Student: The binder covers a surface of cyclin-dependent kinase 5 activator where aromatic and aliphatic side chains on helices lie beside a largely polar loop.

The target is: MLRPRSIRDDNANDDLSPGDQQENVISEKRGTKKTIIQASTSELLRGLGIFISKNCDVSDFDPAHLVTWLRSVDRSLLLQGWQDIAFINPANLVFIFLLVRDVLPDERHLIHSLEELHAWILSCLYVSYSYMGNEISYPLKPFLIGNDRNVFWNRCVSMVTSHSRKMLLLNSSSTFFTEVFTDLKHCSNPS

The starting minibinder is: NYVKRELKEIRKEAEEVADSGKNSKKKLKELLGESIEKFAKAGKLDKEVLKELFDIVGEFSRR

Computed backbone of the complex, before any changes:
């Protein structure tokens, strides 16, 4: 819940310089030897931004938009005391990616502008906070574009109805978490 | 009235989990996810139910 799955006691990264946090995930290799897969917050943010660029019909989207959108909410909720530490970190980015990966194709017919994309990403983010953050229910205002709460909740319903089992599995299976982590890391290497 | 009955049961369970004190936030997150799945499988998950689930379970997580 509060801790990354792959790290137990040496989570002293709270004192890291203002650069990136790192995440290490143990991946099972052939035989008995395990492999450590590493990615920073910056690397995973880049991967998510690239993924969105390739998987929606919003031509004026720039990966920098994603960073701004996520960091704005993160700062607001951290300052208001809804989180003890920054929410935007590698483990939580994996959860966000799990939702975004399926929402973009599922809702392609509803996502035609930067504003619509922004709103869907913020709804994915709200659900991610509820499943991964310190609290379950959060103030809605940081997650709204405009003031239409009905549309916000309809987006949340759509995604959780289709993907609730996967979200539970991500939190209960280190193997599944590692698979999604690896997929996101690979998005940062566009080839 | 399936929805009302289920929401009442979920509220009781959330209260019991919160009163237990042990890993209550983790258990409340599990309750939220299983409740969402239950309503989704029953075809009864709409925006009012989802909002109510967050409100109910969130109330007890802040205690």
């Amino acid at each position: 819940m509060l801790r990354p799955r792959s790290i137990r006691d040496d989570n002293a990264n709270d004192d890291l310089s203002p650069g990136d946090q790192q995440e290490n995930v143990i991946s099972e290799k052939r035989g008995t030897k395990k492999t450590i897969i590493q990615a920073s917050t910056s690397e995973l943010l880049r991967g998510l931004g690239i993924f969105i660029s390739k998987n929606c019909d919003v031509s004026d989207f720039d990966p920098a938009h994603l960073v701004t959108w996520l960091r704005s909410v993160d700062r607001s909720l951290l300052l208001q005391g809804w989180q003890d530490i920054a929410f935007i970190n590698p483990a939580n980015l994996v959860f966000i990616f799990l939702l975004v990966r399926d929402v973009l194709p599922d809702e392609r017919h509803l996502i035609h502008s930067l504003e619509e994309l922004h709103a869907w990403i913020l709804s994915c983010l709200y659900v991610s906070y509820s499943y991964m953050g310190n609290e379950i229910s959060y103030p809605l205002k940081p997650f709204l574009i405009g003031n239409d709460r009905n549309v916000f909740w309809n987006r949340c319903v759509s995604m959780v109805t289709s993907h609730s089992r996967k979200m539970l599995l991500l939190n209960s299976s280190s193997t599944f978490f590692t698979e999604v982590f690896t997929d996101l890391k690979h998005c940062s290497n566009p080839s | 009235n399936y929805v009302k009955r289920e929401l009442k049961e979920i509220r009781k369970e959330a209260e019991e989990v919160a009163d237990s004190g042990k890993n209550s936030k983790k258990k409340l997150k599990e309750l939220l996810g299983e409740s969402i799945e239950k309503f989704a499988k029953a075809g009864k998950l709409d925006k009012e139910v989802l909002k109510e689930l967050f409100d109910i379970v969130g109330e007890f997580s802040r205690r």

How do they meet?

Tutor: The binder's second and third helices rest against target residues Y131, W153, V157 and V160, and against the loop around I136. The binder has 63 residues, so higher numbers always belong to the target. All structures and binding effects here are computed predictions rather than measurements.

Student: Take the start as the reference, meaning the best design so far. K25 hydrogen-bonds to the N134 backbone and pairs with E135, while K47 touches N150 and W153. What do K25->R and K47->Y do?

Tutor: Predicted affinity decreases sharply. R25 keeps the backbone bond but lacks the salt bridge, and Y47 retains only W153. Either loss could matter. Like any losing substitutions, both are discarded.

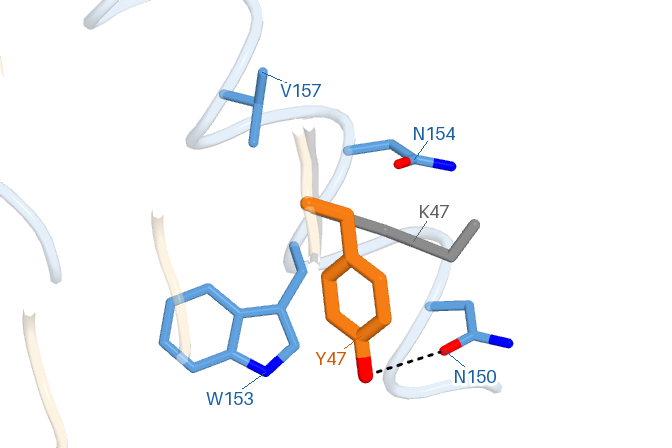
K47->Y near target N150, W153, N154 and V157, with the old side chain gray, the new orange and target residues blue. These views use one predicted model apiece and draw its polar contacts as dashes; some don't hold up in repeat predictions, and the text doesn't count them.

Student: In helix 3, F54 lies against Y126, S130 and W153. What about F54->T with K47->P, again replacing the lysine beside N150 and W153?

Tutor: Predicted affinity increases, and both enter the reference. P47 meets W153, N154 and V157, while T54 contacts I136 and S137. Proline's compact ring may suit this partly nonpolar patch, but the step cannot separate the two contributions.

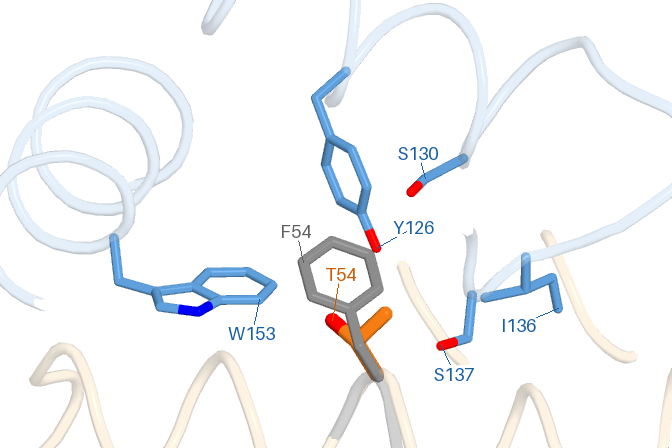
F54->T with target Y126, S130, I136, S137 and W153.

Student: E34 grazes L168, loop residue L45 grazes V157, V160 and T161, and G58 has marginal contact with I136 and S137. How do E34->M, L45->I and G58->M fare?

Tutor: There is a large decrease in predicted affinity, and the binder cannot be placed reliably. Methionine might need more room than glycine leaves, but there are no dependable contacts to check.

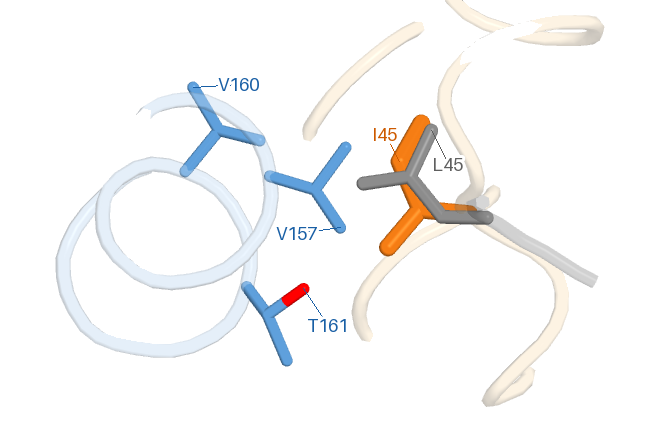
L45->I beside target V157, V160 and T161.

Student: And K4->E, G33->A and V57->F? K4 has no lasting target contact, G33 skims Y131 and L168, and V57 rests on I136.

Tutor: This step increases predicted affinity, so all three carry forward. A33 packs against Y131 and L168, F57 stays on I136, and E4 remains unengaged. Added nonpolar surface at 33, 57 or both plausibly helps. Binder K29 also exchanges backbone partners S130 and E135 for Y131.

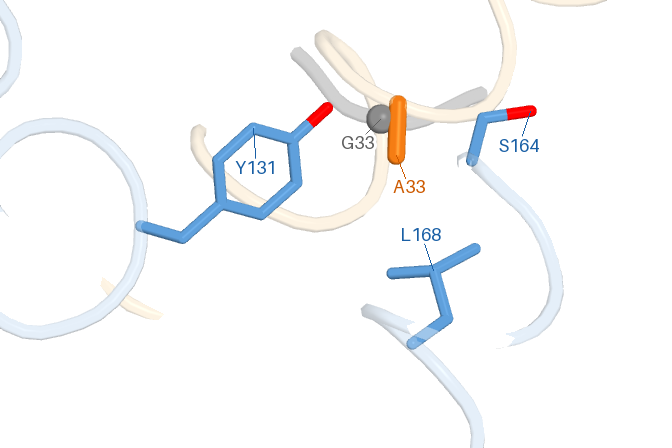
G33->A with target Y131, S164 and L168.

Student: E37 forms a salt bridge with R165, P47 meets W153, N154 and V157, and F57 covers I136. What follows from E37->R, P47->L and F57->L?

Tutor: Predicted affinity decreases greatly. R37 puts a positive charge beside R165, probably turning attraction into repulsion. L47 keeps only W153, and L57 offers I136 a smaller side chain, so these may contribute too.

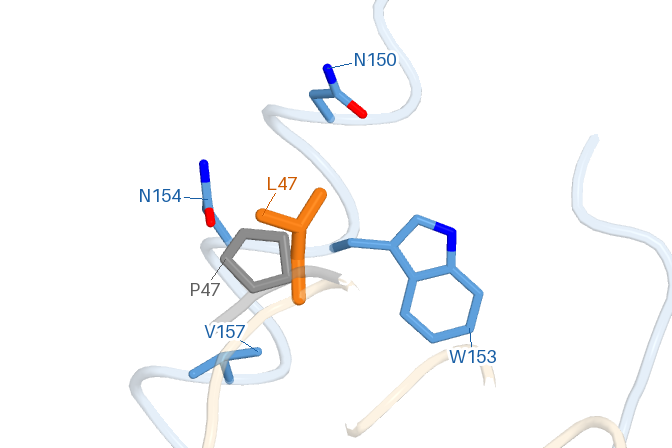
P47->L near target N150, W153, N154 and V157.

Student: In helix 2, L28 brushes I136, L32 brushes S130 and I136, and A40 just reaches T161. Suppose we take L28->D, L32->M and A40->I?

Tutor: A steep decrease in predicted affinity follows, with no trustworthy binding arrangement. A charge near nonpolar I136 or a branched side chain near T161 could be unfavorable, though both ideas are conjecture.

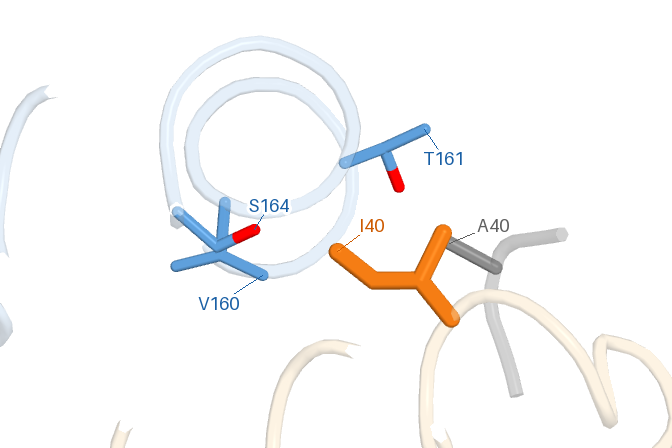
A40->I, with the variant laid onto the earlier pose, beside target V160, T161 and S164.

Student: K25 bonds to the N134 backbone, A33 sits against Y131 and L168, and R62 touches E135. What about K25->Y, A33->V and R62->N?

Tutor: Predicted affinity decreases markedly, and the binder's position becomes uncertain. Valine may overfill alanine's space, and two positive charges disappear near acidic E135, but the cause is unresolved.

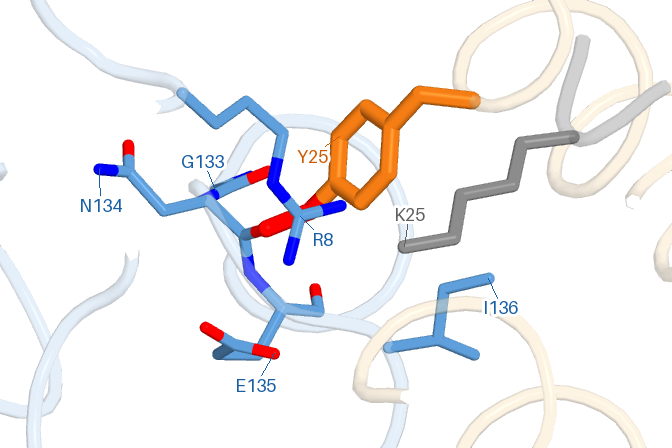
K25->Y with target R8, G133, N134, E135 and I136.

Student: L32 only skims S130 and I136, and L45 now leans on V157. How do L32->A and L45->P turn out?

Tutor: They strongly decrease predicted affinity. No reliable complex emerges to explain it. In principle, alanine removes nonpolar surface, while proline could distort the loop joining the two contacting helices.

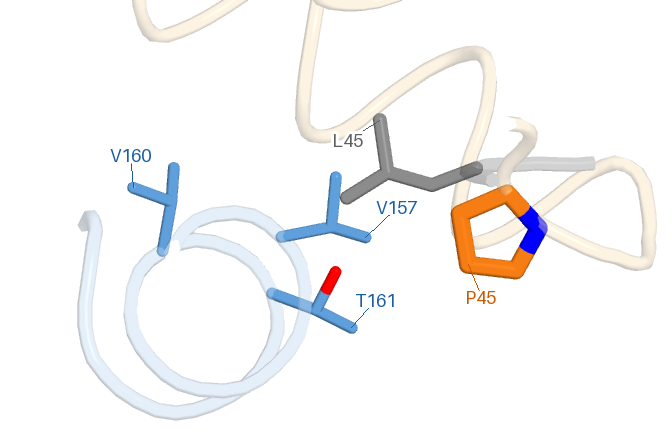
L45->P near target V157, V160 and T161.

Student: E13, in helix 1, makes no steady target contact, whereas A33 meets Y131 and L168. What happens with E13->L and A33->G?

Tutor: Predicted affinity decreases. G33 scarcely reaches either partner, and L13 stays out of the interface. Together with the earlier gain involving alanine, this suggests its methyl group is useful, through packing or helix stability, although neither step changes it alone.

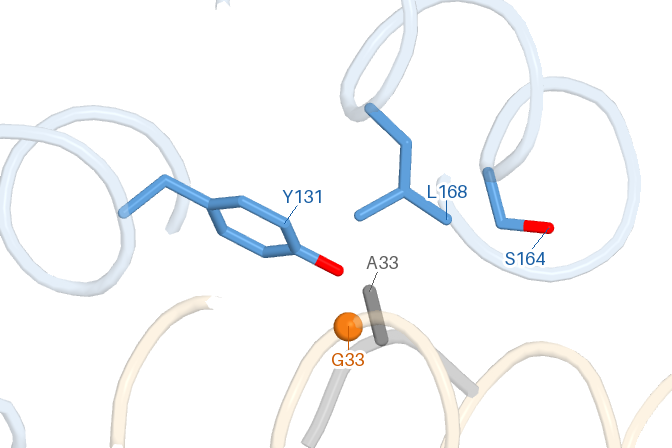
A33->G beside target Y131, S164 and L168.

Student: I36 touches V160, L50 nestles among W153, C156, V157 and V160, and K51 lies on W153. What do I36->L, L50->I and K51->R give?

Tutor: The decrease in predicted affinity is large. L36 shifts to Y131, I50 loses C156 and V160, and R51 hardly meets W153. These conservative substitutions appear to loosen coverage of the target's hydrophobic helix, where side-chain shape may matter as much as chemical class.

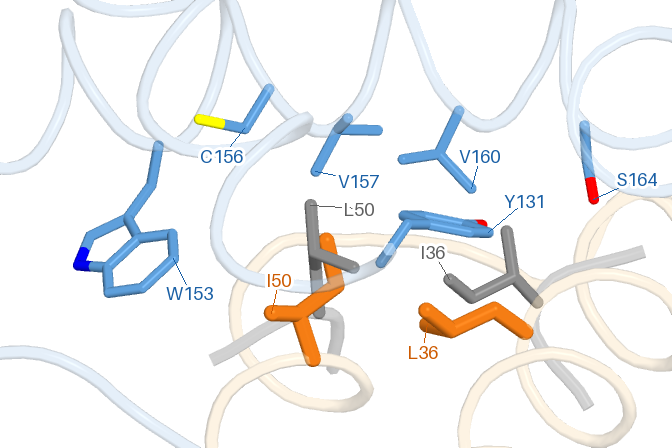
L50->I and I36->L with target Y131, W153, C156, V157 and V160.

Student: K29 bonds to the backbones of Y131 and G133 and lies along Y131 and I136. K51 touches W153, and F57 touches I136. And if we take K29->W, K51->F and F57->L?

Tutor: Predicted affinity decreases substantially. W29 retains only packing against Y131, while F51 and L57 keep their partners. Tryptophan cannot bridge several backbone carbonyls as lysine's ammonium group can, a likely part of the cost.

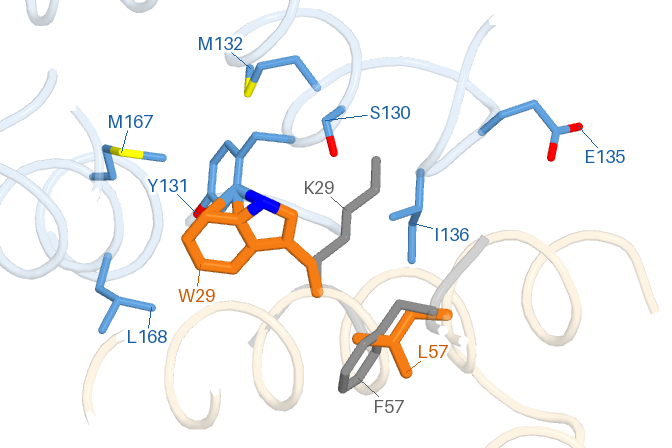
K29->W and F57->L near target S130, Y131, M132, E135 and I136.

Student: With K25 bonded to the N134 backbone and E37 paired with R165, what comes of K25->F and E37->L?

Tutor: The pair decreases predicted affinity considerably. F25 lies against N134, E135 and I136, and L37 against R165. That packing apparently fails to repay a lost hydrogen bond and salt bridge.

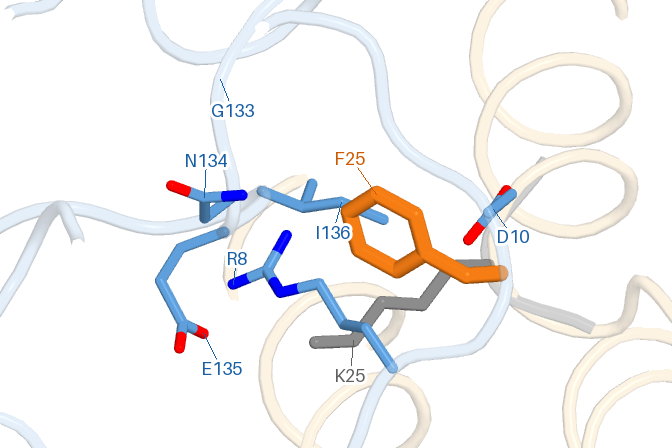
K25->F, with the old binder laid onto the new pose, near target G133, N134, E135 and I136.

Student: L32 still grazes S130 and I136, and I36 rests on V160. How about L32->F with I36->L?

Tutor: Predicted affinity increases, making this the reference. F32 contacts S130, Y131 and I136, while L36 spans Y131 and V160. K29 now bonds to the backbones of Y129, S130, G133 and E135, though K25 loses its N134 bond. Fuller packing around Y131 may explain the gain. Since I36->L also appears in a losing step, its value may depend on its neighbors.

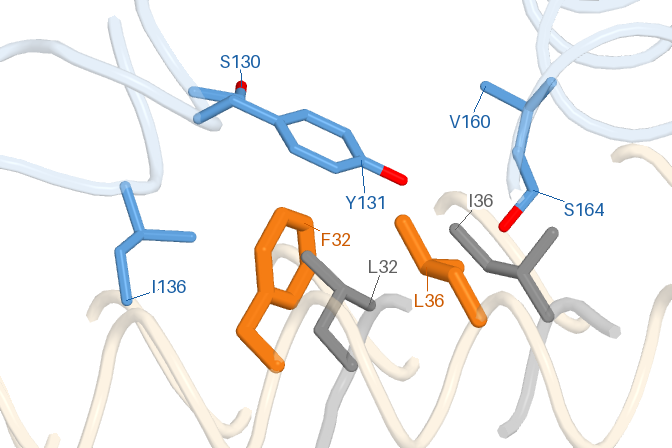
I36->L and L32->F with target S130, Y131, I136, V160 and S164.

Student: In this reference, L36 spans Y131 and V160, and R62 touches W82. What do L36->R and R62->H do?

Tutor: Predicted affinity decreases steeply. R36 keeps both partners and adds a hydrogen bond to S130, but F32 loses S130 and Y131, and F57 loses I136. H62 merely brushes E135. Accommodating a long, charged side chain may disrupt more packing than one hydrogen bond is worth.

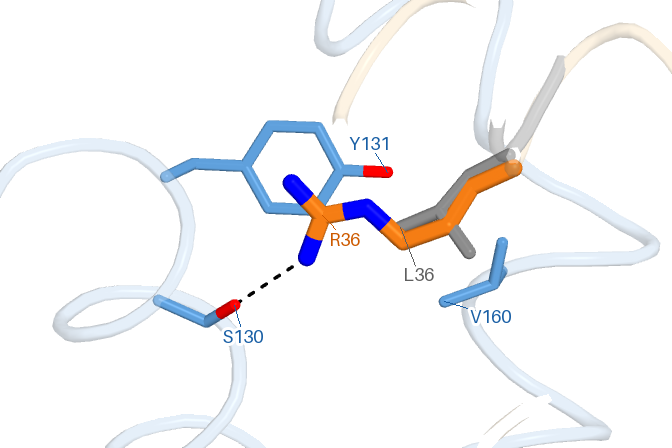
L36->R beside target S130, Y131 and V160.

Student: F32 contacts S130, Y131 and I136, A33 meets Y131, and E34 skims L168. What about F32->M, A33->H and E34->L?

Tutor: These bring a large decrease in predicted affinity. M32 holds only I136, H33 stays on Y131 and bonds to the S130 backbone, and L34 remains peripheral. Losing the ring at 32 or crowding position 33 could outweigh the new bond.

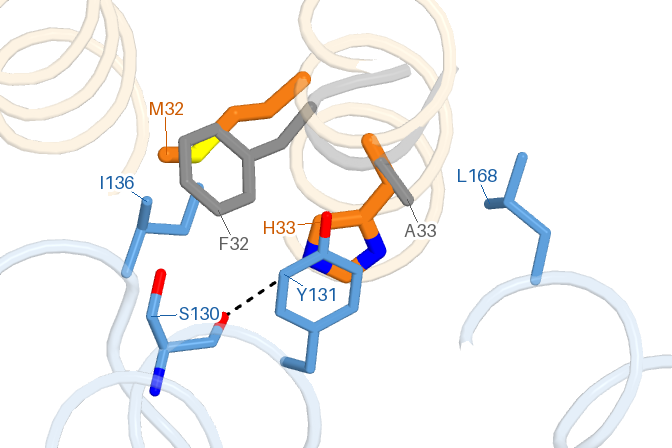
A33->H and F32->M with target S130, Y131, I136 and L168.

Student: K26 has no persistent target partner, and A40 sits against T161. How do K26->F and A40->Y fare?

Tutor: Here predicted affinity decreases. F26 finds no partner, while Y40 keeps T161 and bonds to its backbone. Elsewhere, the bonds from K29 to Y129 and from E37 to S164 vanish, so the larger side chain may nudge helix 2 out of position.

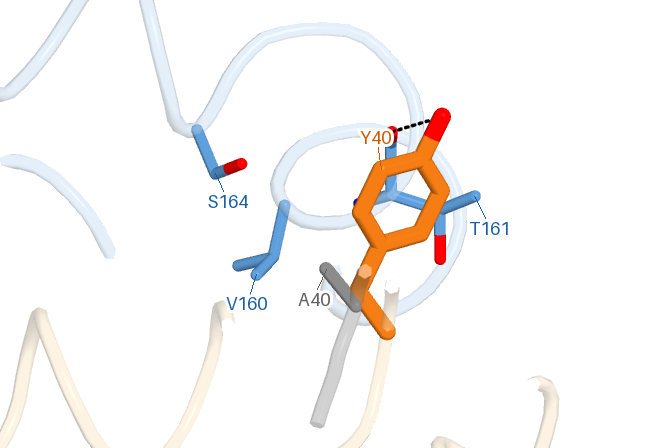
A40->Y near target V160, T161 and S164.

Student: L45 now rests on V160, and F57 on I136. What follows from L45->Q and F57->L?

Tutor: Predicted affinity decreases by a wide margin. Q45 contacts V157 and T161 instead, L57 keeps I136, and those same K29 and E37 bonds disappear. A polar amide may suit this valine patch poorly, and leucine may cover I136 less fully.

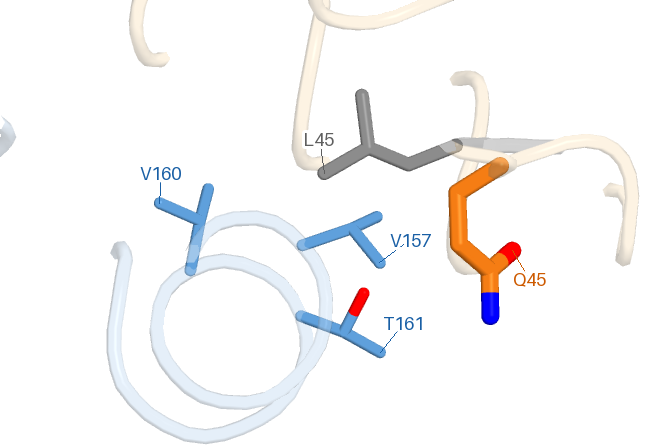
L45->Q beside target V157, V160 and T161.

Student: Which design is best overall?

Tutor: The one carrying K4->E, L32->F, G33->A, I36->L, K47->P, F54->T and V57->F. Its predicted affinity is far above the start's, and its interface is modelled with confidence.

Its sequence is: NYVERELKEIRKEAEEVADSGKNSKKKLKELFAESLEKFAKAGKLDPEVLKELTDIFGEFSRR

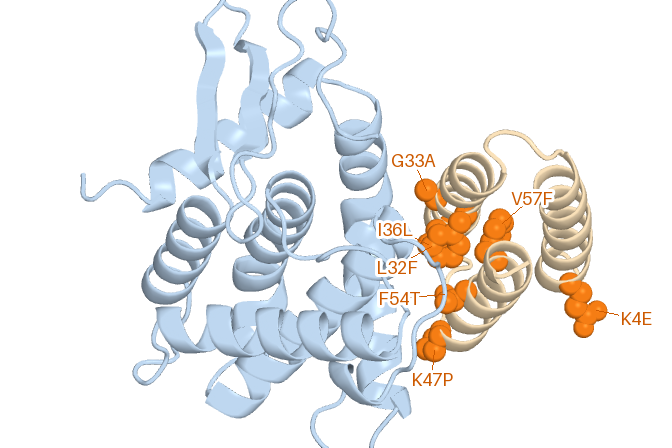
The final complex, with the target pale blue, the binder pale orange and side chains that differ from the start as orange spheres.

Student: What does this target want from a binder?

Tutor: The predictions favor closely fitted nonpolar packing. On the binder, that means aromatic F32 and F57 around I136, small A33 against Y131, and aliphatic L36, L45 and L50 across the surface formed by Y131, V160, V157 and W153. Compact P47 meets N154 and V157, T54 meets S137, and small A40 sits against T161.

Around that packing, they favor lysine at 29 for the target's backbone carbonyls, lysine at 25 opposite E135, and glutamate at 37 for S164 and R165.

They disfavor designs that put positive charge at 36 or 37, add bulk at 33 or 40, replace L45, or trade those lysines for aromatics. Because every step combines substitutions, each preference is an inference, but an extra hydrogen bond is not expected to guarantee tighter binding when neighboring contacts are lost.